Designing a minibinder against a Microbacterium protaetiae glyoxalase

The target was a glyoxalase from Microbacterium protaetiae, or possibly one domain of it: MLVKRVNVKTALHRIVISVRSTQAAVGFYRDLLGLTTEAGPQMTRLSDRTIEILLHERSSRPSDLSVALSFRVADLDETCSTWERSGGTVVDPPEQQPWGEWTAVVREPDGHLVCLTQ

The site was a mostly beta-stranded surface, with nonpolar side chains set among charged residues and neighbouring loops. The starting binder had 69 residues and met the site with two helices: SKEEIRREIRILQDEVQELKEEKAEANEEFRAAGGGPEAEYIKSYIFALIIAIGHLKADILDLEIELNN

All structures and effects on binding were predicted from computer models, not measured. Every swap was in the binder, and each mutant was made from, and compared with, the best design so far.

1. Y41F/H55M/L56A/L61M. Binder Tyr41 had hydrogen-bonded to target Gln42 and Met43, and binder His55 to target Ser66; both leucines made only marginal contact. The modelled interface improved, and all four swaps were kept. Phe41 lay against target Glu38 to Gly40, Met43 and Arg45, Met55 against target Leu65 to Ala68 and Leu113, and Met61 against target Val91. Broader packing may have outweighed the lost hydrogen bonds, though no single swap could be credited.

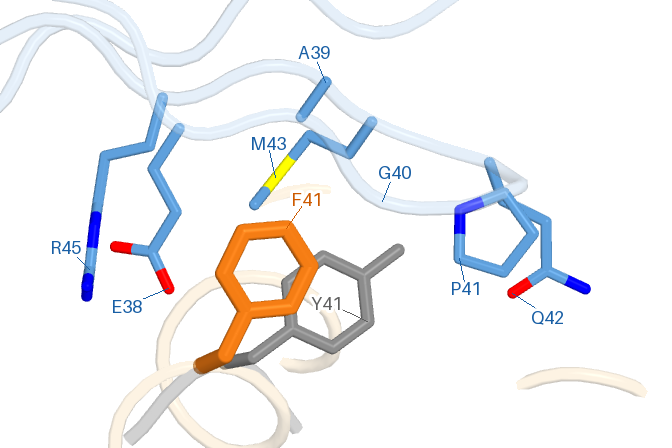
Y41F beside target Glu38 to Met43 and Arg45, with the old side chain gray, the new one orange and target residues blue. The close-ups each come from a single predicted structure, whose polar contacts are dashed; the discussion ignores those that don't recur across predictions.

2. E15T/A48H. Binder Glu15 had formed a salt bridge with target Arg58 and a hydrogen bond with Ser60, while binder Ala48 rested on target His56. The mutant was predicted to impair binding severely. Neither new residue held a steady contact, and the binder shifted. Histidine may have been too large for the alanine's space.

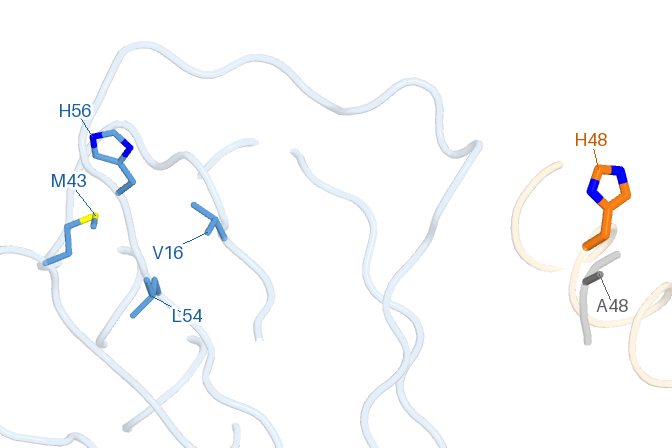
A48H near target Val16, Met43, Leu54 and His56.

3. F30Y/R31P/S44V/I51E. Binder Phe30 had covered target Pro98 and Trp99, Arg31 had grazed that proline, Ser44 had hydrogen-bonded to target Arg45 and Glu52, and Ile51 had touched target Val16 and Cys115. The modelled interface deteriorated sharply. Val44 lost the hydrogen bonds, and Glu51 put a charge on a nonpolar patch. Both were plausible costs, as was proline within a helix.

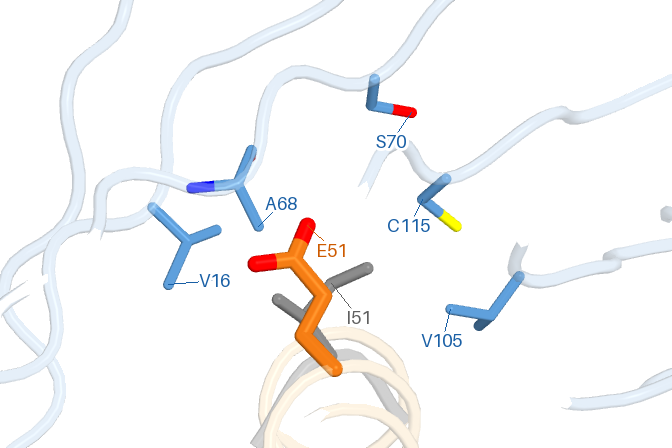
I51E near target Val16, Ala68 and Cys115.

4. I51V. Binder Ile51, in the second helix, had sat on target strand residues Val16 and Cys115. This swap was predicted to improve binding and was carried forward. Valine kept both partners, so the contacts did not explain the gain; a smaller branched side chain may simply have fitted more easily.

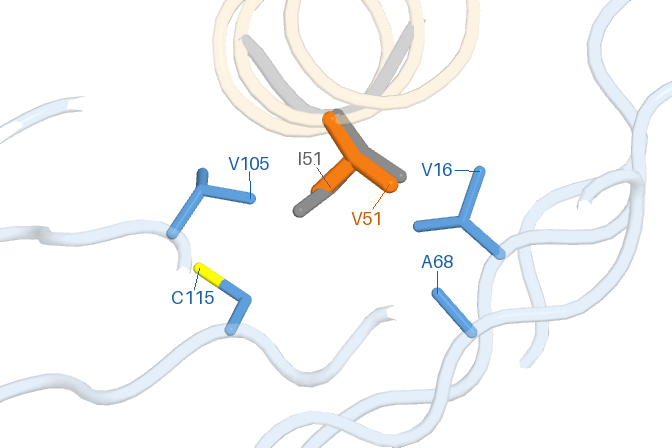
I51V near target Val16, Ala68, Val105 and Cys115.

5. S44F/M55L. Binder Ser44 had hydrogen-bonded to target Glu52, and Met55 had lain along target Leu65 to Val67 and Leu113. Predicted binding was greatly impaired. Phe44 could not make the hydrogen bond, and Leu55 no longer reached target Ser66 or Val67. Either loss could have mattered.

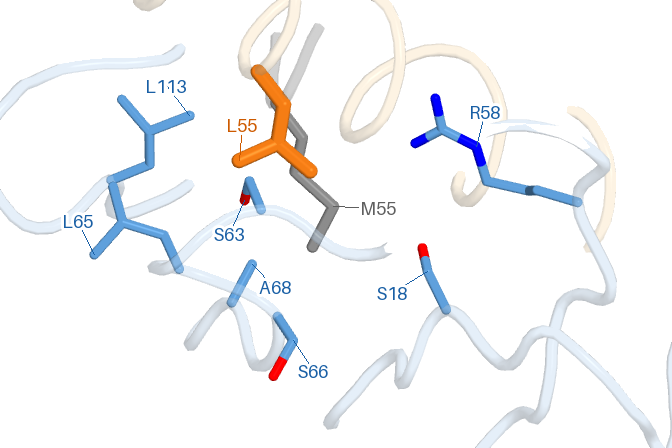
M55L near target Leu65, Ser66 and Leu113.

6. V51I/M55H. Binder Val51 had touched target Val16 and Cys115, and Met55 the target's Leu65 to Val67 and Leu113. The modelled interface deteriorated markedly. Ile51 traded target Cys115 for Ala68, while His55 hydrogen-bonded to target Ser66 but left Leu65 and Val67. Undoing mutant 4 probably explained only part of the drop, suggesting that methionine's packing was worth more than histidine's hydrogen bond.

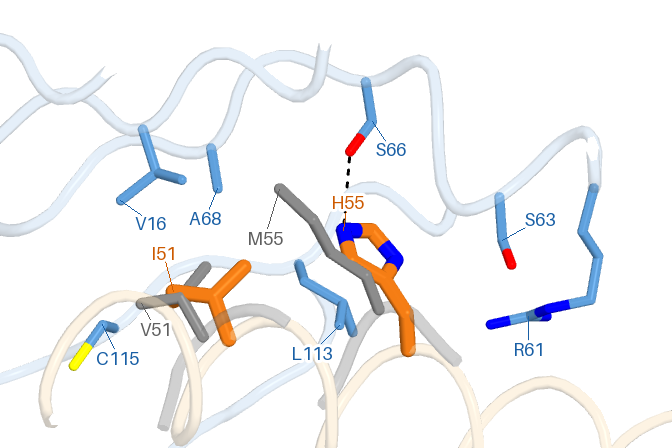
M55H and V51I near target Val16, Ser66, Leu113 and Cys115.

7. F41L/Y45F/M55H/M61L. Binder Phe41 had covered target Glu38 to Gly40 and Met43, and Tyr45 had hydrogen-bonded to target Gln42. Met55 had lined target Leu65 to Val67, and Met61 had met target Val91. Together the swaps were predicted to impair binding strongly. Leu41 retained only target Glu38, Phe45 lost the hydrogen bond, and His55 and Leu61 packed less widely. Thinner packing was the likely cause.

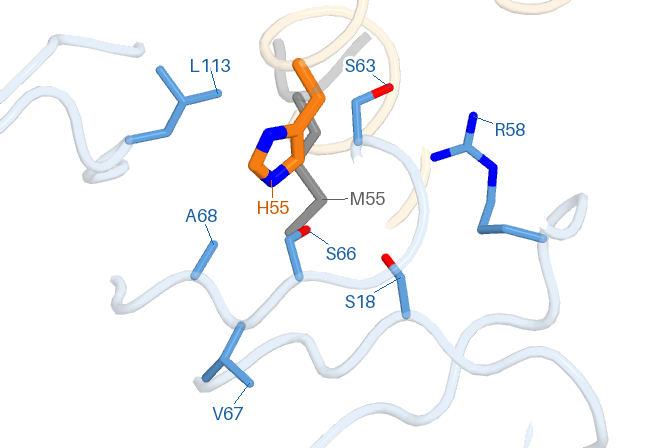
M55H near target Ser66, Val67 and Leu113.

8. S44M/V51M. Binder Ser44 had bonded to target Glu52, and Val51 had rested on target Val16 and Cys115. The modelled interface deteriorated. Met44 reached target Arg45 but lost the hydrogen bond, and Met51 added target Val105 and Leu113. Binder Phe41 and Phe47 each lost a partner, suggesting that the extra bulk disturbed nearby packing.

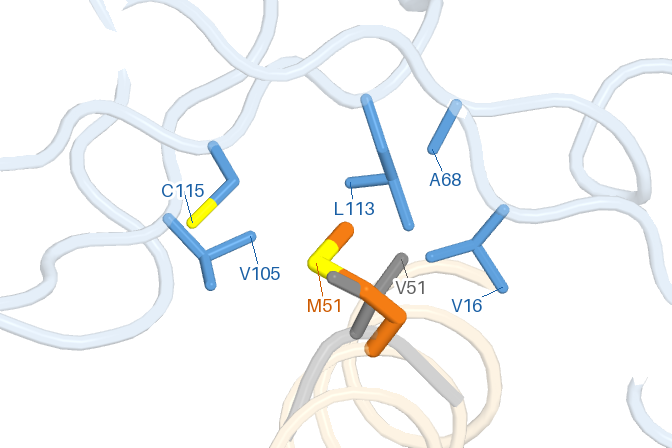
V51M near target Val16, Val105, Leu113 and Cys115.

9. L12M/E15V/S44N/A58R. Binder Leu12 had lacked a steady partner, Glu15 had paired with target Arg58, Ser44 with target Glu52, and Ala58 had touched target Leu65, Arg107 and Leu113. Predicted binding suffered heavily. Met12, Val15 and Asn44 made no lasting contact. The binder's new Arg58 formed a salt bridge with target Asp64 but sat close to target Arg107, so repulsion may have compounded the lost polar bonds.

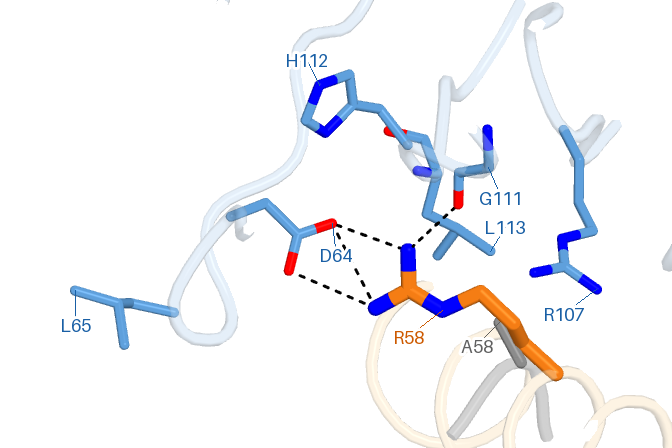
A58R near target Asp64, Arg107, Gly111 and Leu113.

10. F30Y/K43Y/V51N/D62I. Binder Phe30 and Lys43 had leaned on target Trp99, Val51 on target Val16 and Cys115, and Asp62 had paired with target Arg107. The mutant was predicted to impair binding severely. It could not be placed reliably, leaving its contacts unknown. A polar group on the nonpolar patch and removal of the acid were possible causes.

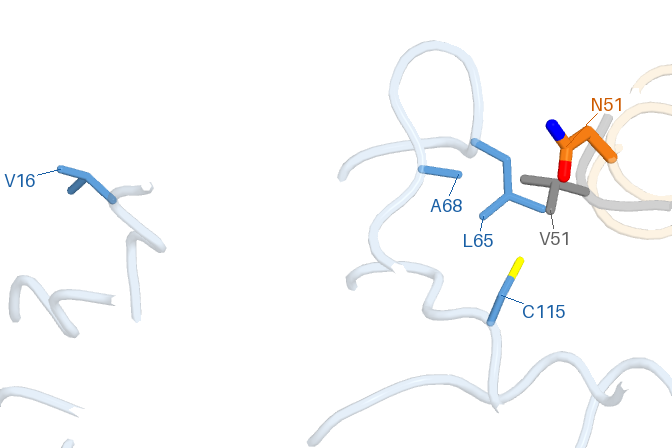
V51N with target Val16, Leu65, Ala68 and Cys115.

11. E15W/Y45V/A48D/A52S. Binder Glu15 and Ala52 had contacted target Arg58, Tyr45 target Gln42 and Met43, and Ala48 target His56. The modelled interface deteriorated greatly. None of the new residues held on to the target, and binder Ser44 lost its hydrogen bond. This side of the interface appeared to have loosened.

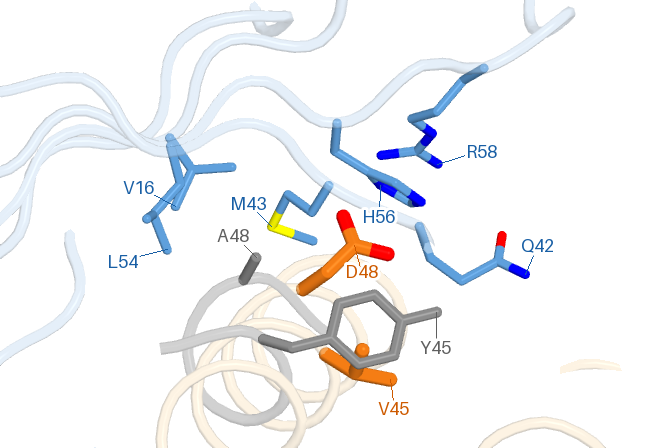
A48D and Y45V near target Gln42, Met43 and His56.

12. N27I/D59E. Binder Asn27 had touched target Pro98, and Asp59 target Leu65. The pair was predicted to improve binding and became part of the best design so far. Both contacts persisted, Glu59 gained a salt bridge with target Arg58, and binder Lys23 switched from target Gln97 to Glu95. The longer acid's reach, a nonpolar partner for the proline, or both may have helped.

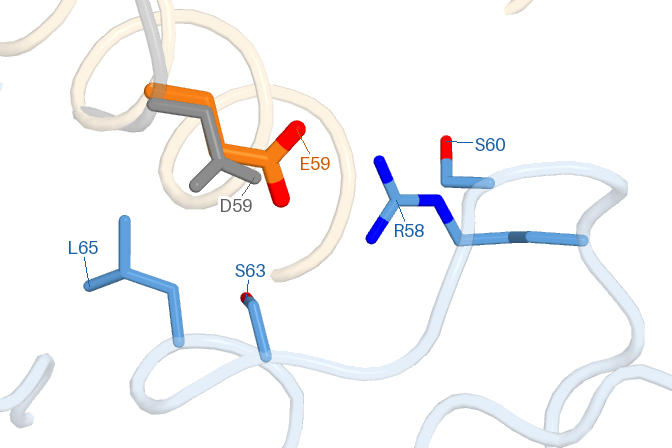
D59E near target Arg58, Ser60, Ser63 and Leu65.

13. F30Y/M55L. Binder Phe30 had covered target Pro98 and Trp99, and Met55 target Leu65 to Ala68 and Leu113. Here the modelled interface deteriorated. Tyr30 kept both partners, whereas Leu55 retained only target Leu65 and Leu113. As in mutant 5, leucine seemed too short, although a cost from the tyrosine could not be excluded.

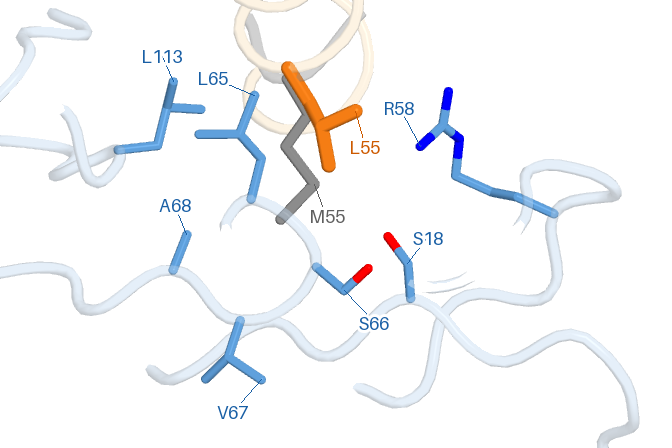
M55L near target Leu65 to Ala68 and Leu113.

14. I27N/K43E/M55F/E59D. Binder Ile27 had met target Pro98, Lys43 target Trp99, Met55 target Leu65 to Ala68, and Glu59 target Arg58. These swaps were predicted to impair binding. Phe55 kept methionine's partners, Glu43 paired with target Arg14 but approached the like-charged Glu101, and Asp59 exchanged its salt bridge for a hydrogen bond to target Ser63. Reversing mutant 12 might alone have explained the decline.

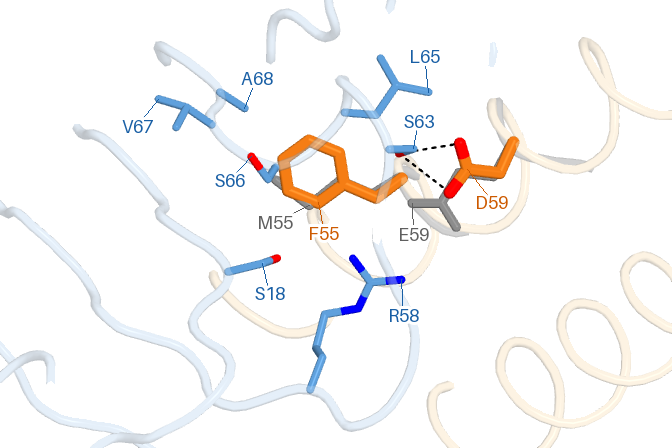
M55F and E59D near target Arg58, Ser63 and Leu65 to Ala68.

15. L12K/S44K/K57T/E59Q. Binder Leu12 had brushed target Ser60, Ser44 had bonded to target Glu52, and Lys57 and Glu59 had formed salt bridges with target Asp92 and Arg58, respectively. The modelled interface deteriorated sharply. The binder moved, neither new lysine found a steady partner, and both bridges vanished. Losing several polar anchors together probably unsettled it.

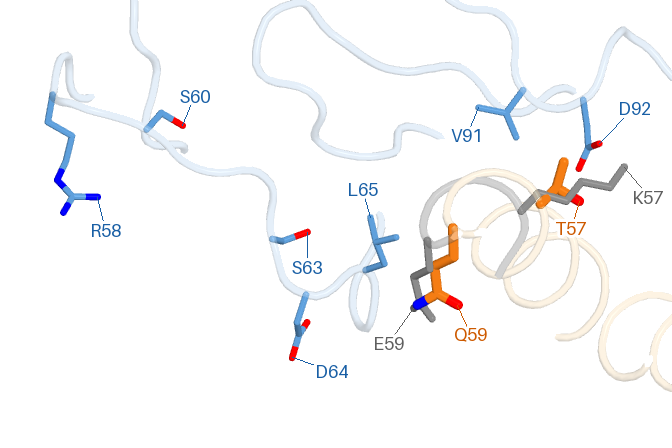
K57T and E59Q near target Arg58, Leu65, Val91 and Asp92.

16. F30M/F41A/Y45K/A56L. Binder Phe30 had covered target Pro98 and Trp99, Phe41 target Glu38 to Gly40, and Tyr45 target Met43; Ala56 had skimmed target Arg58. Predicted binding was badly impaired. Met30 and Leu56 made much the same contacts as before, and Lys45 bonded to target Gln42, but Ala41 only grazed target Arg45. The missing ring at position 41 was a likely contributor.

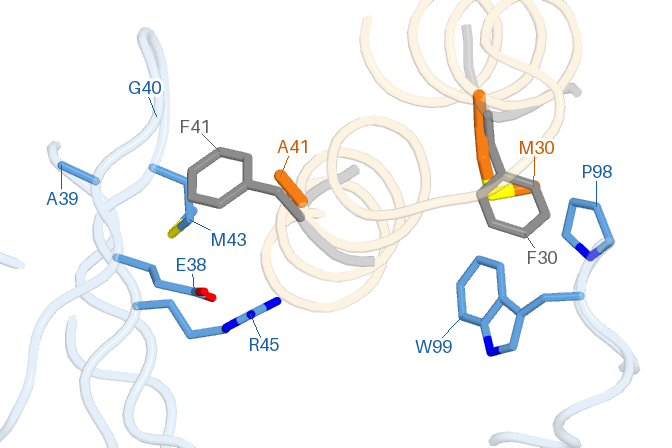
F41A and F30M near target Glu38 to Gly40, Pro98 and Trp99.

17. F47Y/G54N. Binder Phe47 had nestled among target Arg14, Val16, Ser70, Thr103, Cys115 and Thr117, while Gly54 had scarcely reached target Val91, Asp92, Val105 and Leu113. The modelled interface deteriorated. Tyr47 hydrogen-bonded to target Ser70 but left Cys115. Asn54 bonded to target Asp92, and binder Lys57 lost its packing there. The new bonds apparently did not repay the displaced packing.

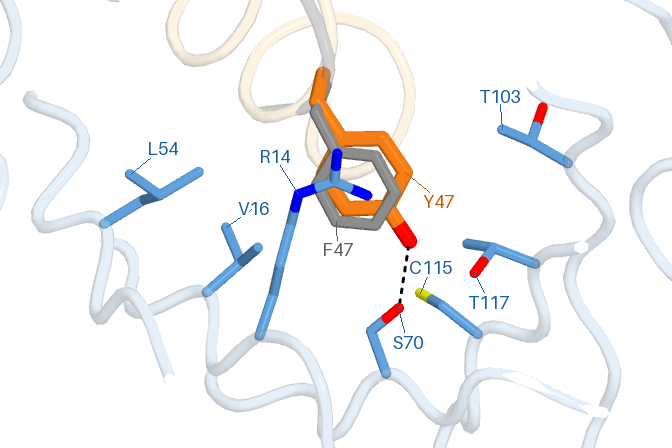
F47Y near target Arg14, Val16, Ser70 and Cys115.

18. K43I/I46N. Binder Lys43 and Ile46 had both lain against target Trp99. The pair was predicted to impair binding. Both replacements still touched the tryptophan, so the local contacts explained little. Polar asparagine may have suited the ring poorly, and binder Lys23 also lost its salt bridge with target Glu95.

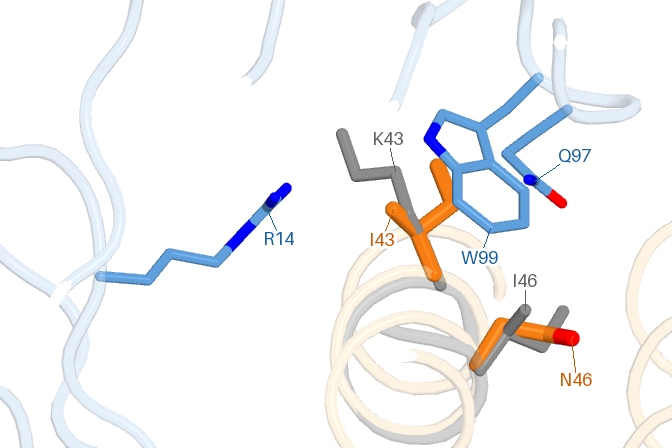
K43I and I46N near target Arg14, Gln97 and Trp99.

19. Y45M/E59I. Binder Tyr45 had rested on target Met43, and Glu59 had paired with target Arg58 while touching Leu65. The modelled interface deteriorated. Met45 hardly reached target Met43, and Ile59 kept only the leucine contact. The lost salt bridge, the lighter packing or both were probably responsible.

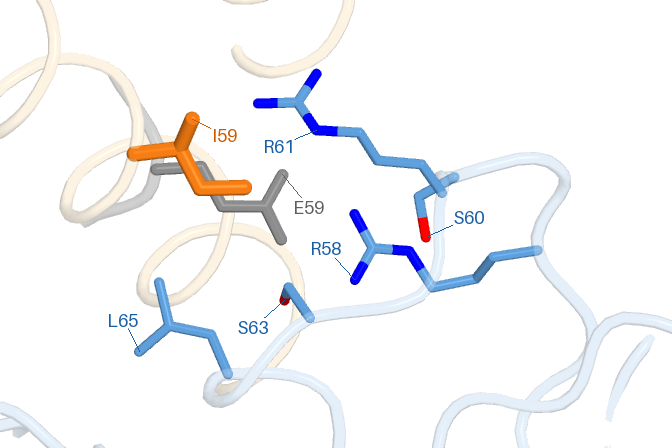
E59I near target Arg58, Ser63 and Leu65.

The best design overall was mutant 12, which carried N27I/Y41F/I51V/H55M/L56A/D59E/L61M and was predicted to bind far better than the start, with a confidently modelled interface: SKEEIRREIRILQDEVQELKEEKAEAIEEFRAAGGGPEAEFIKSYIFALIVAIGMAKAEIMDLEIELNN

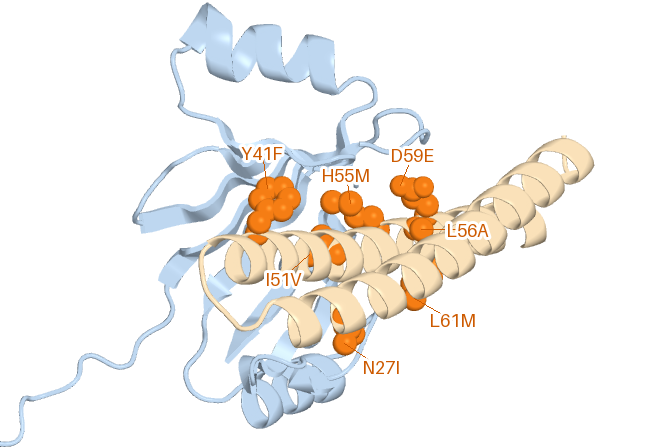
The final complex, with the target pale blue, the binder pale orange and side chains that differ from the start as orange spheres.

The predictions favored a binder whose second helix laid well-fitted nonpolar side chains across the target's strands. That meant aromatic Phe41 against target Glu38 to Gly40, Phe47 and a compact Val51 over target Val16 and Cys115, and a long, flexible Met55 along target Leu65 to Ala68. Binder Ile27, Phe30, Lys43 and Ile46 covered the target's Pro98 and Trp99 loop. Small residues suited binder positions 44 and 48, with serine bonding to target Glu52 and alanine resting on target His56. Around this core, binder Glu15 and Glu59 paired with target Arg58, and binder Lys23, Lys57 and Asp62 with target Glu95, Asp92 and Arg107, respectively.

The predictions disfavored mutants with larger residues at binder positions 44 or 48, bulk or polarity at 51, no ring at 41, leucine or histidine at 55, or the loss of a salt-bridging side chain. Added contacts did not reliably help when existing packing was lost. Only I51V was tested alone, so the other preferences remained inferences from combined swaps.